# Designing an antibody against aspartyl-tRNA amidotransferase

Target, aspartyl-tRNA amidotransferase from the Terrabacteria group (possibly one domain): MTLSERINNDLKEAMKSKDSFRLSVIRMVKGAMQLAKPNPREELTDDDVITVISKQIKMRNDSIKEFEAAGRSDLVEQNKKEIEILNTYMPKQLSEEELTEIIDKVFEEVKPTSQKDMGLIMKNISPLVKGKADMSLVNKLVKERLG

Starting Fv, with heavy (HC) and light (LC) chains each numbered sequentially: VH: QVQLVQSGAEVKKPGASVKVSCKASGYTLTRYPHSWVRQAPGQGLEWMGVIFSPGFMLYAQKLQGRVTMTTDTSTSTAYMELRSLRSDDTAVYYCAREDHPEFDVWGQGTTVTVSS VL: DIQMTQSPSSLSASVGDRVTITCRASEDNIWGLSWYQQKPGKAPKLLIYAADNLETGVPSRFSGSGSGTDFTLTISSLQPEDFATYYCQQFVFVATFGQGTKLEIK

Predicted complex (target, then binder):
Amino acid sequence: MTLSERINNDLKEAMKSKDSFRLSVIRMVKGAMQLAKPNPREELTDDDVITVISKQIKMRNDSIKEFEAAGRSDLVEQNKKEIEILNTYMPKQLSEEELTEIIDKVFEEVKPTSQKDMGLIMKNISPLVKGKADMSLVNKLVKERLG
Amino acid sequence: QVQLVQSGAEVKKPGASVKVSCKASGYTLTRYPHSWVRQAPGQGLEWMGVIFSPGFMLYAQKLQGRVTMTTDTSTSTAYMELRSLRSDDTAVYYCAREDHPEFDVWGQGTTVTVSS
Amino acid sequence: DIQMTQSPSSLSASVGDRVTITCRASEDNIWGLSWYQQKPGKAPKLLIYAADNLETGVPSRFSGSGSGTDFTLTISSLQPEDFATYYCQQFVFVATFGQGTKLEIK
Repeated sequence: MTLSERINNDLKEAMKSKDSFRLSVIRMVKGAMQLAKPNPREELTDDDVITVISKQIKMRNDSIKEFEAAGRSDLVEQNKKEIEILNTYMPKQLSEEELTEIIDKVFEEVKPTSQKDMGLIMKNISPLVKGKADMSLVNKLVKERLG
Repeated sequence: QVQLVQSGAEVKKPGASVKVSCKASGYTLTRYPHSWVRQAPGQGLEWMGVIFSPGFMLYAQKLQGRVTMTTDTSTSTAYMELRSLRSDDTAVYYCAREDHPEFDVWGQGTTVTVSS
Repeated sequence: DIQMTQSPSSLSASVGDRVTITCRASEDNIWGLSWYQQKPGKAPKLLIYAADNLETGVPSRFSGSGSGTDFTLTISSLQPEDFATYYCQQFVFVATFGQGTKLEIK
């Protein structure tokens, strides 16, 4: 079952159960997915959908900062609940320990020797961690190992 | 009591903008999405868009770039602004609360007339 | 966009008649179809949600049925207050209304 198919099934279930809150979140995701299509008849890949949902999460984290500054704890909590729903579609996030193990394994296989190998090592790491880790942290950990 | 009360009728010239207000009472505005629906004289209902929360809206494709929907949570009021008005924008404009996602509570309507 | 086509566009009926209004979607995958009643000068009122569920406070003479692309609103025994225009509305993630069916009493 593709991620798009799962989202469509969850939309149907939310409508049938009258889960207005969940339905609103899924509708916002579907709207963002439609805007991300190269043309209306082309379907998004799971990686495309993950990218769309990741942006939806980022927007809500940014909104939370603004609502905290304004003392709007009600809107902070609403956005956190929305993020909880969005996260159910994201791959499980890697801990720093798990990420380190993956990076170390790739270093053993690729055996990079200098910062010139950054592109090569990242090409081998990216497929293993896409959607599962903060790429800023990945870059930091790789740079530290390259010297 | 749950209700939506809209601002009064507007007369505008082509090229102007209109902003219709929709005040909610008897419930918390931010717990529900709010849609806007318009109806030209003698015509059927046309969905314009929905606002889920501040910054999160979906608009009908026909109206992309001309419509903005907002809320003011401090006054429990939703707003719809339509820009670059044309004569065929003459209609009654309704706000509606979405629940499950049917439109269960409607405002009384706001007549907007666009004429030279 | 999904188009919704209602039939008939208007009809006349007598008090006590059984009335049937149909709605056809241009694409399959409609499970959020709703029916609304609108009287002249008034906002629409929800009657039926999710094709066949009666909204709270709506008389039991109203019923909905259908799936896929074909949906029906039935009024089992028409009353004088049922003079109105009826709209179907589909919902997948955006809303689309049918063009309406005007019900007149003879």

All structures and binding effects here are computed predictions, not measurements.

## CDR-H2 and the surrounding loops

Do HC P33A and E98Q make this antibody a better binder?

Result: No, it is predicted to be far worse. In the parent sequence, HC P33 grazes target S24, and HC E98 forms a salt bridge with target R27. Glutamine lacks the charge for that bridge, a plausible cause, but the design has no reliable pose to check.

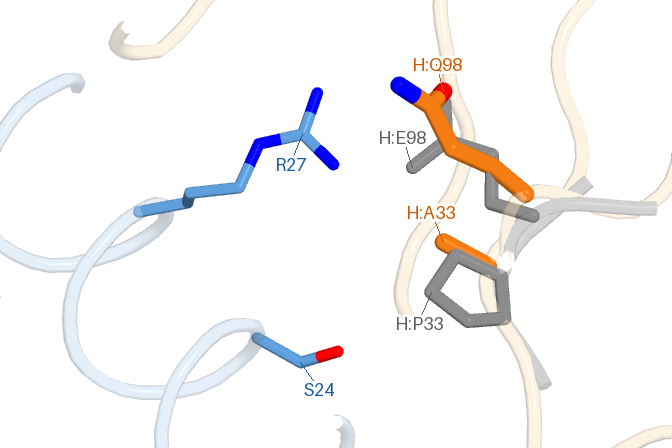
HC E98Q and P33A laid onto the parent pose near target S24 and R27, with old side chains gray, new ones orange and target residues blue. These views use one predicted model apiece and draw its polar contacts as dashes; only those that persist from model to model count as bonds in the text.

Could HC F52P, HC F56Y and LC F91W boost affinity?

Result: No, they are expected to reduce it. The original rings cover much of the site: HC F52 lies against target S24, R27 and M28, HC F56 against target M28, M59 and R60, and LC F91 against target M15 and R27. With all three replaced, the pose is too uncertain to assign blame.

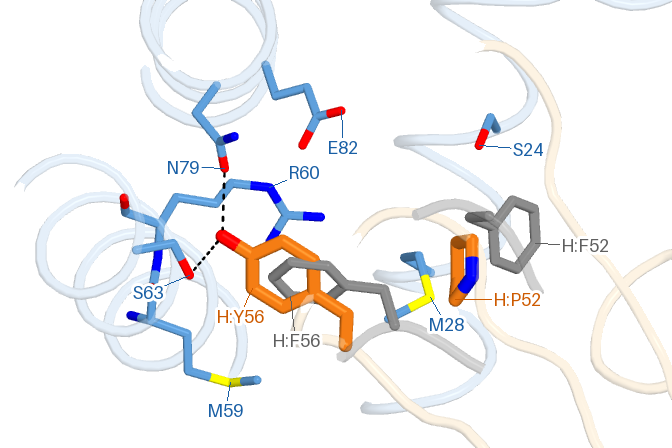
HC F56Y and F52P near target S24, M28, M59 and R60.

Will the target be bound less tightly after HC F56N, HC M57A and LC F93Y?

Result: No, more tightly, the prediction says. LC Y93 keeps the backbone hydrogen bond to target R27 and the packing on K30 and G31, while trading contact with Q34 for packing on R27. The smaller HC N56 retains only target M28, and HC 57 has no steady contact either way. The tyrosine may help, though its effect is not isolated. This design becomes the parent sequence.

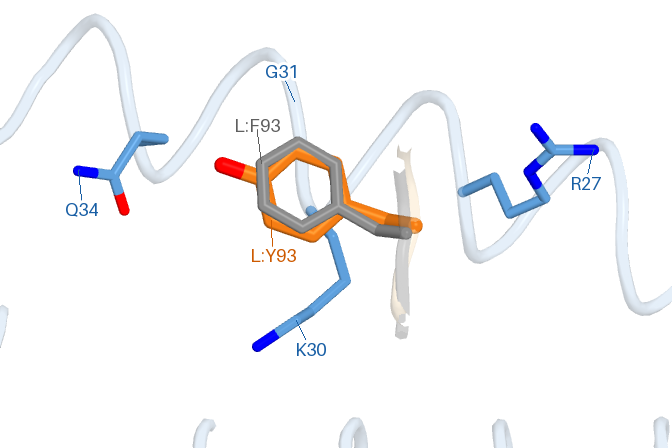
LC F93Y beside target R27, K30, G31 and Q34.

Do HC F52Y and LC V92I improve the binder?

Result: No, predicted binding is far worse. LC V92 only brushes target L11, whereas HC F52 is central, covering target S24, R27 and M28. An added hydroxyl may fit poorly there, but no dependable pose emerges.

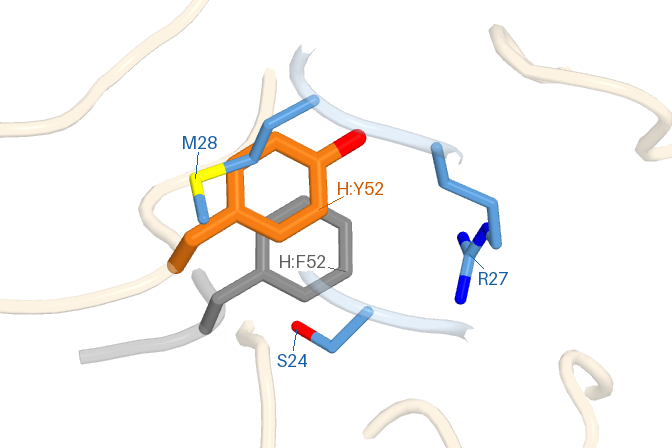
HC F52Y beside target S24, R27 and M28.

Could HC F52W, LC Y49R and LC Y93Q strengthen binding?

Result: No, modelled binding drops sharply. HC W52 still covers target R27 and M28 and hydrogen-bonds to S24, while LC R49 loses a faint contact with target K18. LC Q93 keeps only target K30, giving up G31 and both interactions with R27. LC F91 also leaves target L23 and R27, so weakened CDR-L3 packing is a reasonable suspect.

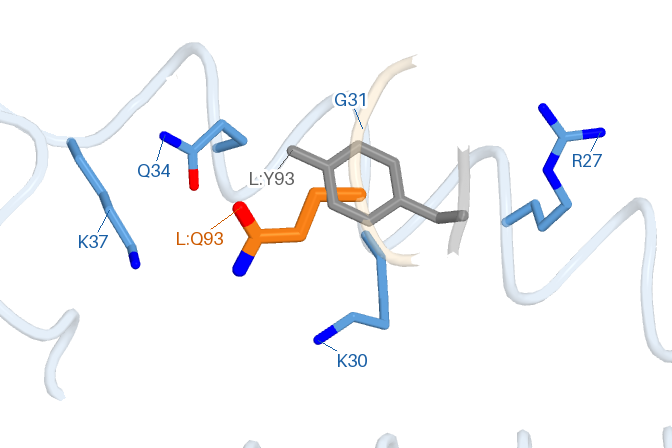
LC Y93Q near target R27, K30, G31 and Q34.

## The LC loops and their HC partners

Will the antibody hold less tightly with HC F52Q and LC W31F?

Result: Yes, less tightly, by prediction. HC Q52 hydrogen-bonds to target S24 but abandons R27 and M28. LC F31 keeps the tryptophan's contacts with target K12 and M15 and adds L11. The lost nonpolar cover at HC 52 seems the likelier cost.

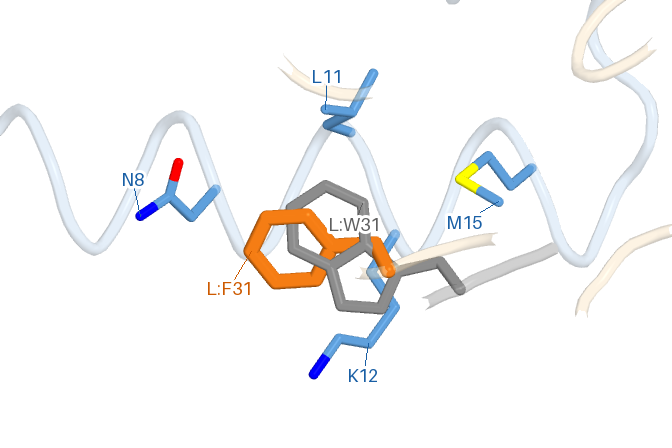
LC W31F near target L11, K12 and M15.

Do HC L58G and LC F91Q make a better binder?

Result: No, a much worse one in the model. HC L58 rests on target R27 and G31, and LC F91 on target M15, L23 and R27. Both changes remove hydrophobic bulk around the arginine, which may be why the design finds no convincing pose.

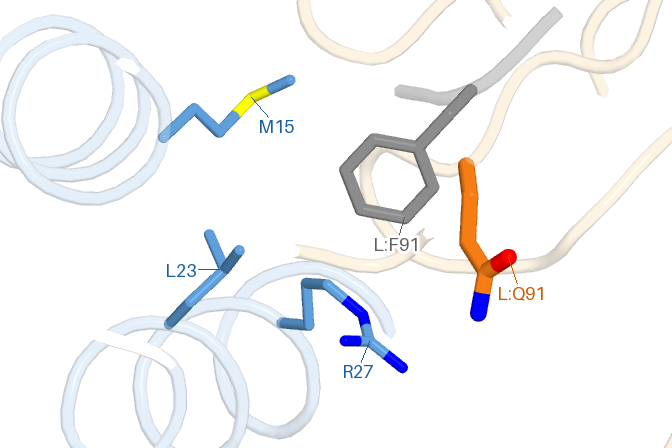
LC F91Q beside target M15, L23 and R27.

Could HC P54L, HC N56Q and LC F91Y raise affinity?

Result: No, they are predicted to lower it. HC L54 extends from target L75 to Q78 and N79. HC Q56 keeps target M28, adds M59 and hydrogen-bonds to the target's own Q56. LC Y91, however, keeps only target M15, losing L23 and R27. Its hydroxyl may suit that greasy patch poorly.

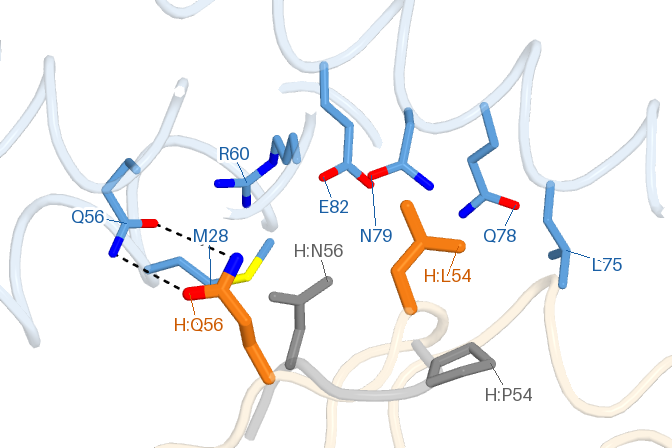
HC N56Q and P54L near target M28, Q56, L75, Q78 and N79.

Will the target be held less tightly after LC W31N, G32W and F91W?

Result: No, predicted binding is about equal. LC N31 lets go of target K12 and M15, but LC W32 packs on M15, which the glycine hardly reached. LC W91 preserves contact with target M15, L23 and R27. One ring may compensate for another, and the parent sequence stays.

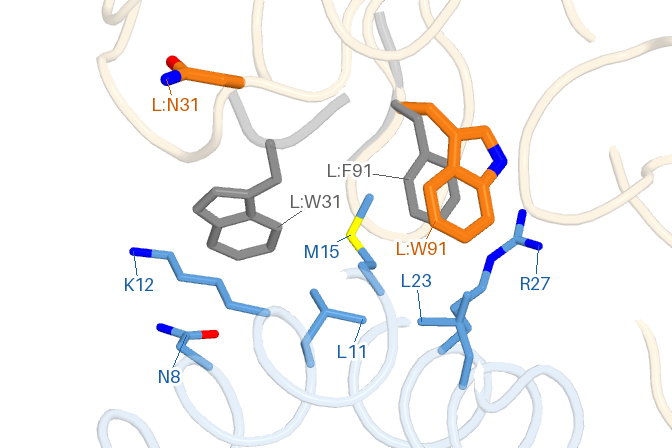
LC F91W and W31N near target K12, M15, L23 and R27.

## CDR-H3 and the loops around it

Do HC H100T and LC W31D make a better binder?

Result: Yes, according to the prediction. HC T100 still touches target K18 but loses the histidine's hydrogen bonds to the K18 backbone and S20. LC D31 gives up target K12 and M15. These losses do not explain the gain, although an acid might favor the lysine-rich surface nearby. Both changes enter the parent sequence.

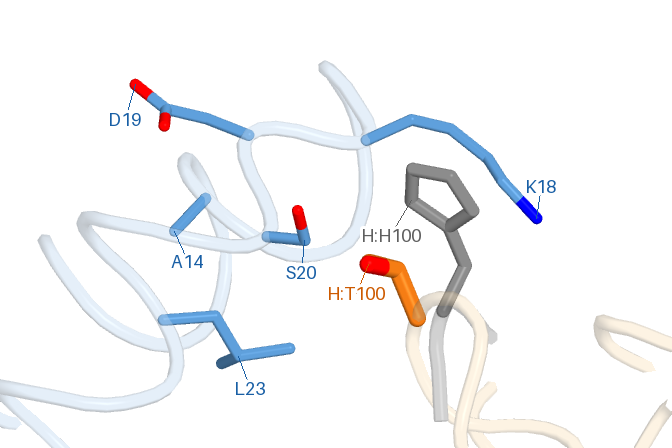
HC H100T near target K18 and S20.

Could HC E98N and LC Y93R boost binding?

Result: No, a large loss is predicted. HC N98 cannot form the salt bridge to target R27, and LC R93 puts a positive charge where tyrosine lay against target R27, K30 and G31. Either could hurt, and the pose is unresolved.

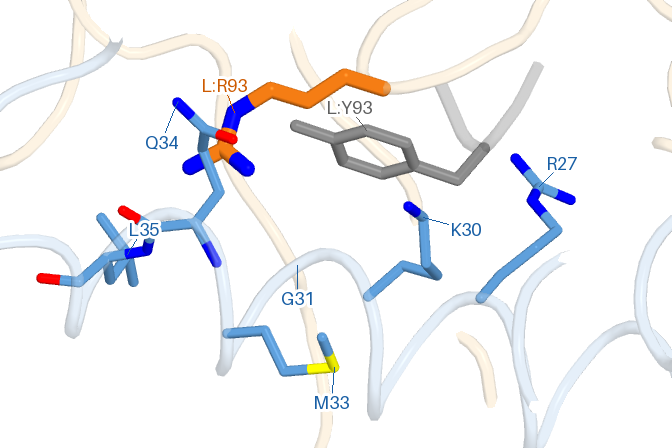
LC Y93R laid onto the parent pose near target R27, K30 and G31.

Will binding loosen with HC F52L, HC L58I and LC F91W?

Result: Yes, it is expected to. HC L52 keeps target R27 and M28 but loses S24, and HC I58 shifts from target G31 to R27. LC W91 keeps the same partners and appeared earlier in a neutral design, which tentatively points to the HC changes.

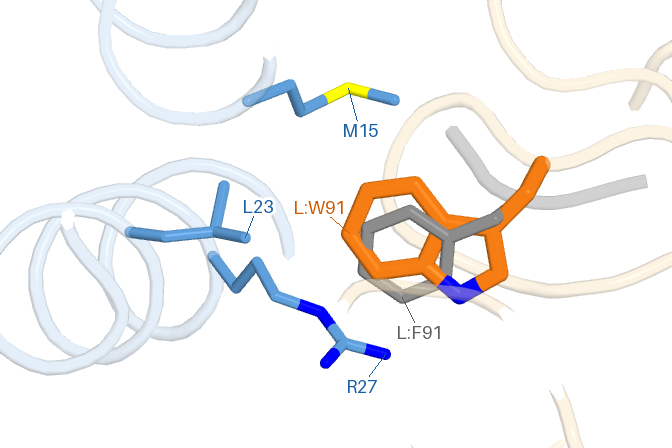
LC F91W beside target M15, L23 and R27.

Do HC P54S, HC E98D and LC I30T improve the antibody?

Result: No, its computed binding is worse. HC S54 exchanges packing on target F67 and L75 for a hydrogen bond to E82, and LC T30 loses a light touch on target K12. HC D98 keeps the salt bridge, but HC T100 moves from target K18 to L23 and R27. The shorter acid may be repositioning the loop.

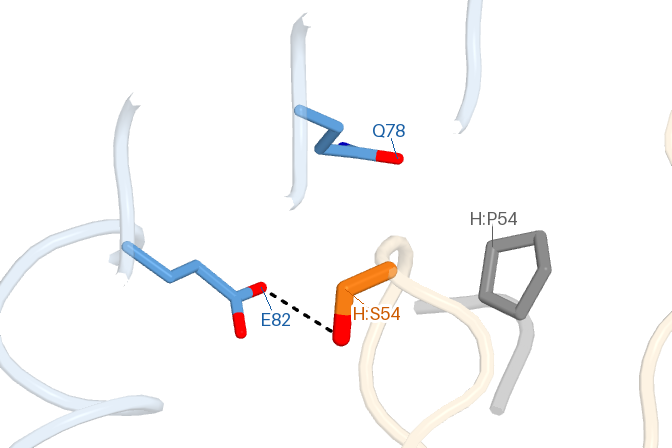
HC P54S near target Q78 and E82, with the parent binder laid onto the new pose.

Could HC D99G and LC F91M increase affinity?

Result: No, predicted affinity stays about level. HC 99 goes from no steady contact to grazing target S20. LC M91 drops target L23 but keeps M15 and R27, suggesting that a flexible hydrophobe can stand in for the ring. Neither change is kept.

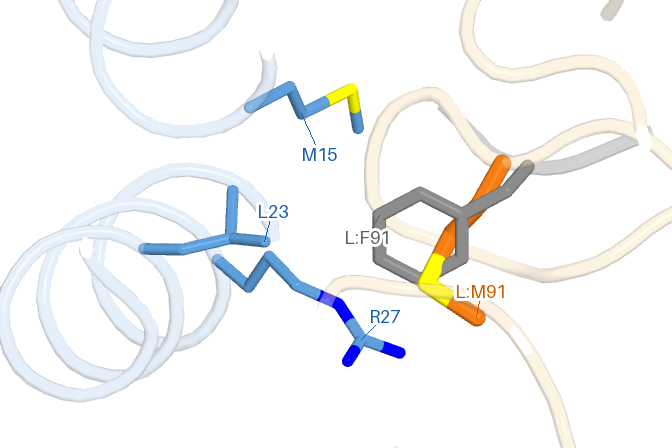
LC F91M beside target M15, L23 and R27.

Will the target be bound less tightly after HC N56Q, LC D31N and LC Y93R?

Result: Yes, far less tightly in the model. HC Q56 keeps target M28 and adds a hydrogen bond to R60, while LC 31 remains out of contact. LC R93 leaves target R27, K30 and G31 for Q34, and LC F91 loses target M15. Repulsion from the basic helix could explain the arginine's retreat.

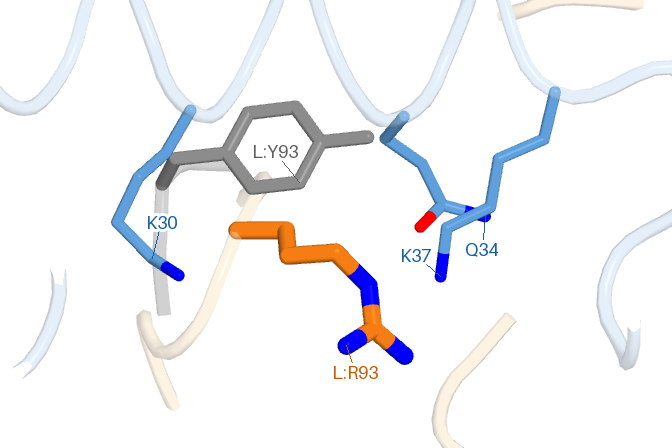
LC Y93R near target K30 and Q34, with the parent binder laid onto the new pose.

## The HC loops around target S24

Do HC F52V and P54S make a better binder?

Result: No, the prediction is about the same. HC V52 keeps target S24 and M28 but loses R27. HC S54 leaves target F67 and L75 and just skims Q78 and E82. HC L58 now packs on target R27 and M28, perhaps making up for the missing ring. The parent sequence stands.

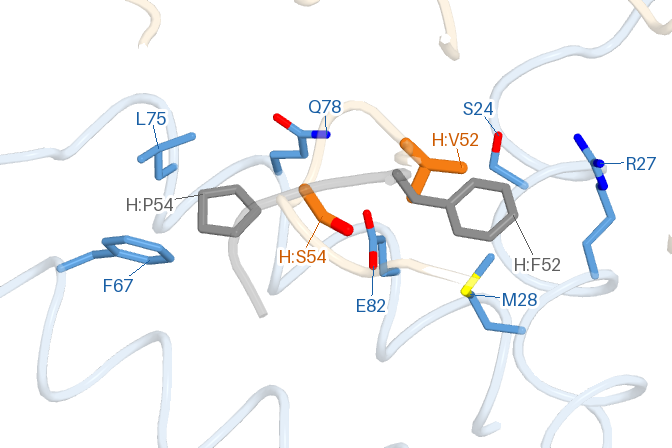
HC F52V and P54S near target S24, R27, M28, Q78 and E82.

Could HC P33N and P101S boost affinity?

Result: Yes, they are predicted to. HC N33 turns proline's slight contact with target S24 into a hydrogen bond. HC S101 grazes target M15, where proline had no steady contact, and HC T100 gains a hydrogen bond to target S20. Better pairing with the two target serines may account for the gain. Both changes are kept.

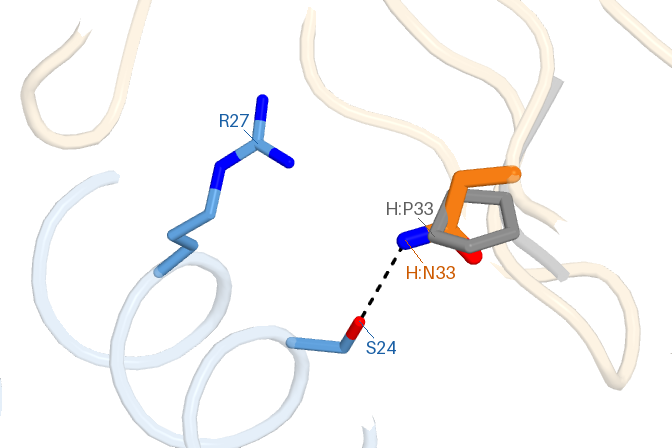
HC P33N near target S24 and R27.

## What this target wants

The best design carries HC P33N, F56N, M57A, H100T and P101S, with LC W31D and F93Y. It has a confidently modelled interface and is predicted to bind far better than the start.

Its sequence: VH: QVQLVQSGAEVKKPGASVKVSCKASGYTLTRYNHSWVRQAPGQGLEWMGVIFSPGNALYAQKLQGRVTMTTDTSTSTAYMELRSLRSDDTAVYYCAREDTSEFDVWGQGTTVTVSS VL: DIQMTQSPSSLSASVGDRVTITCRASEDNIDGLSWYQQKPGKAPKLLIYAADNLETGVPSRFSGSGSGTDFTLTISSLQPEDFATYYCQQFVYVATFGQGTKLEIK

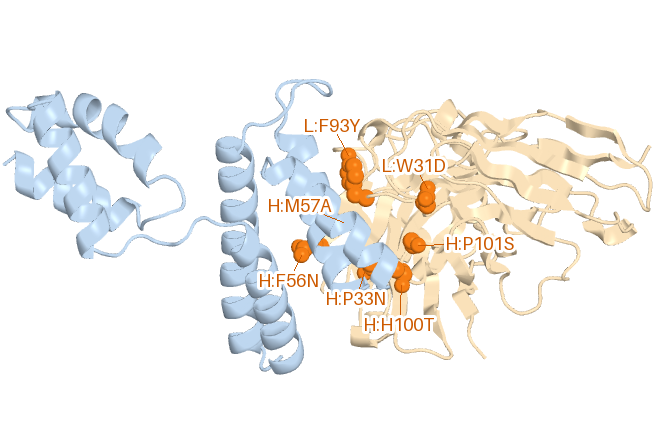
The final complex, with the target pale blue, the binder pale orange and changed side chains as orange spheres.

The predictions favor surrounding target R27. HC E98 supplies the opposite charge, while HC F52, LC F91 and LC Y93 pack against it and reach target M28, M15 and K30, respectively. They favor an aromatic ring at LC 93 and nonpolar side chains at HC 52 and LC 91, with valine at the former and methionine or tryptophan at the latter tolerated in some combinations.

Around that core, the favored designs use small polar residues: HC N33 for target S24, HC T100 for target S20 and K18, and HC N56 beside target M28. The large rings at HC 56 and LC 31 appear dispensable.

Since every design combines changes, individual effects remain inferences. Still, the predictions argue against neutralizing HC E98, placing arginine or glutamine at LC 93, or putting polar groups at HC 52 and LC 91. Extra hydrogen bonds at the edge do not appear to repay lost packing around target R27.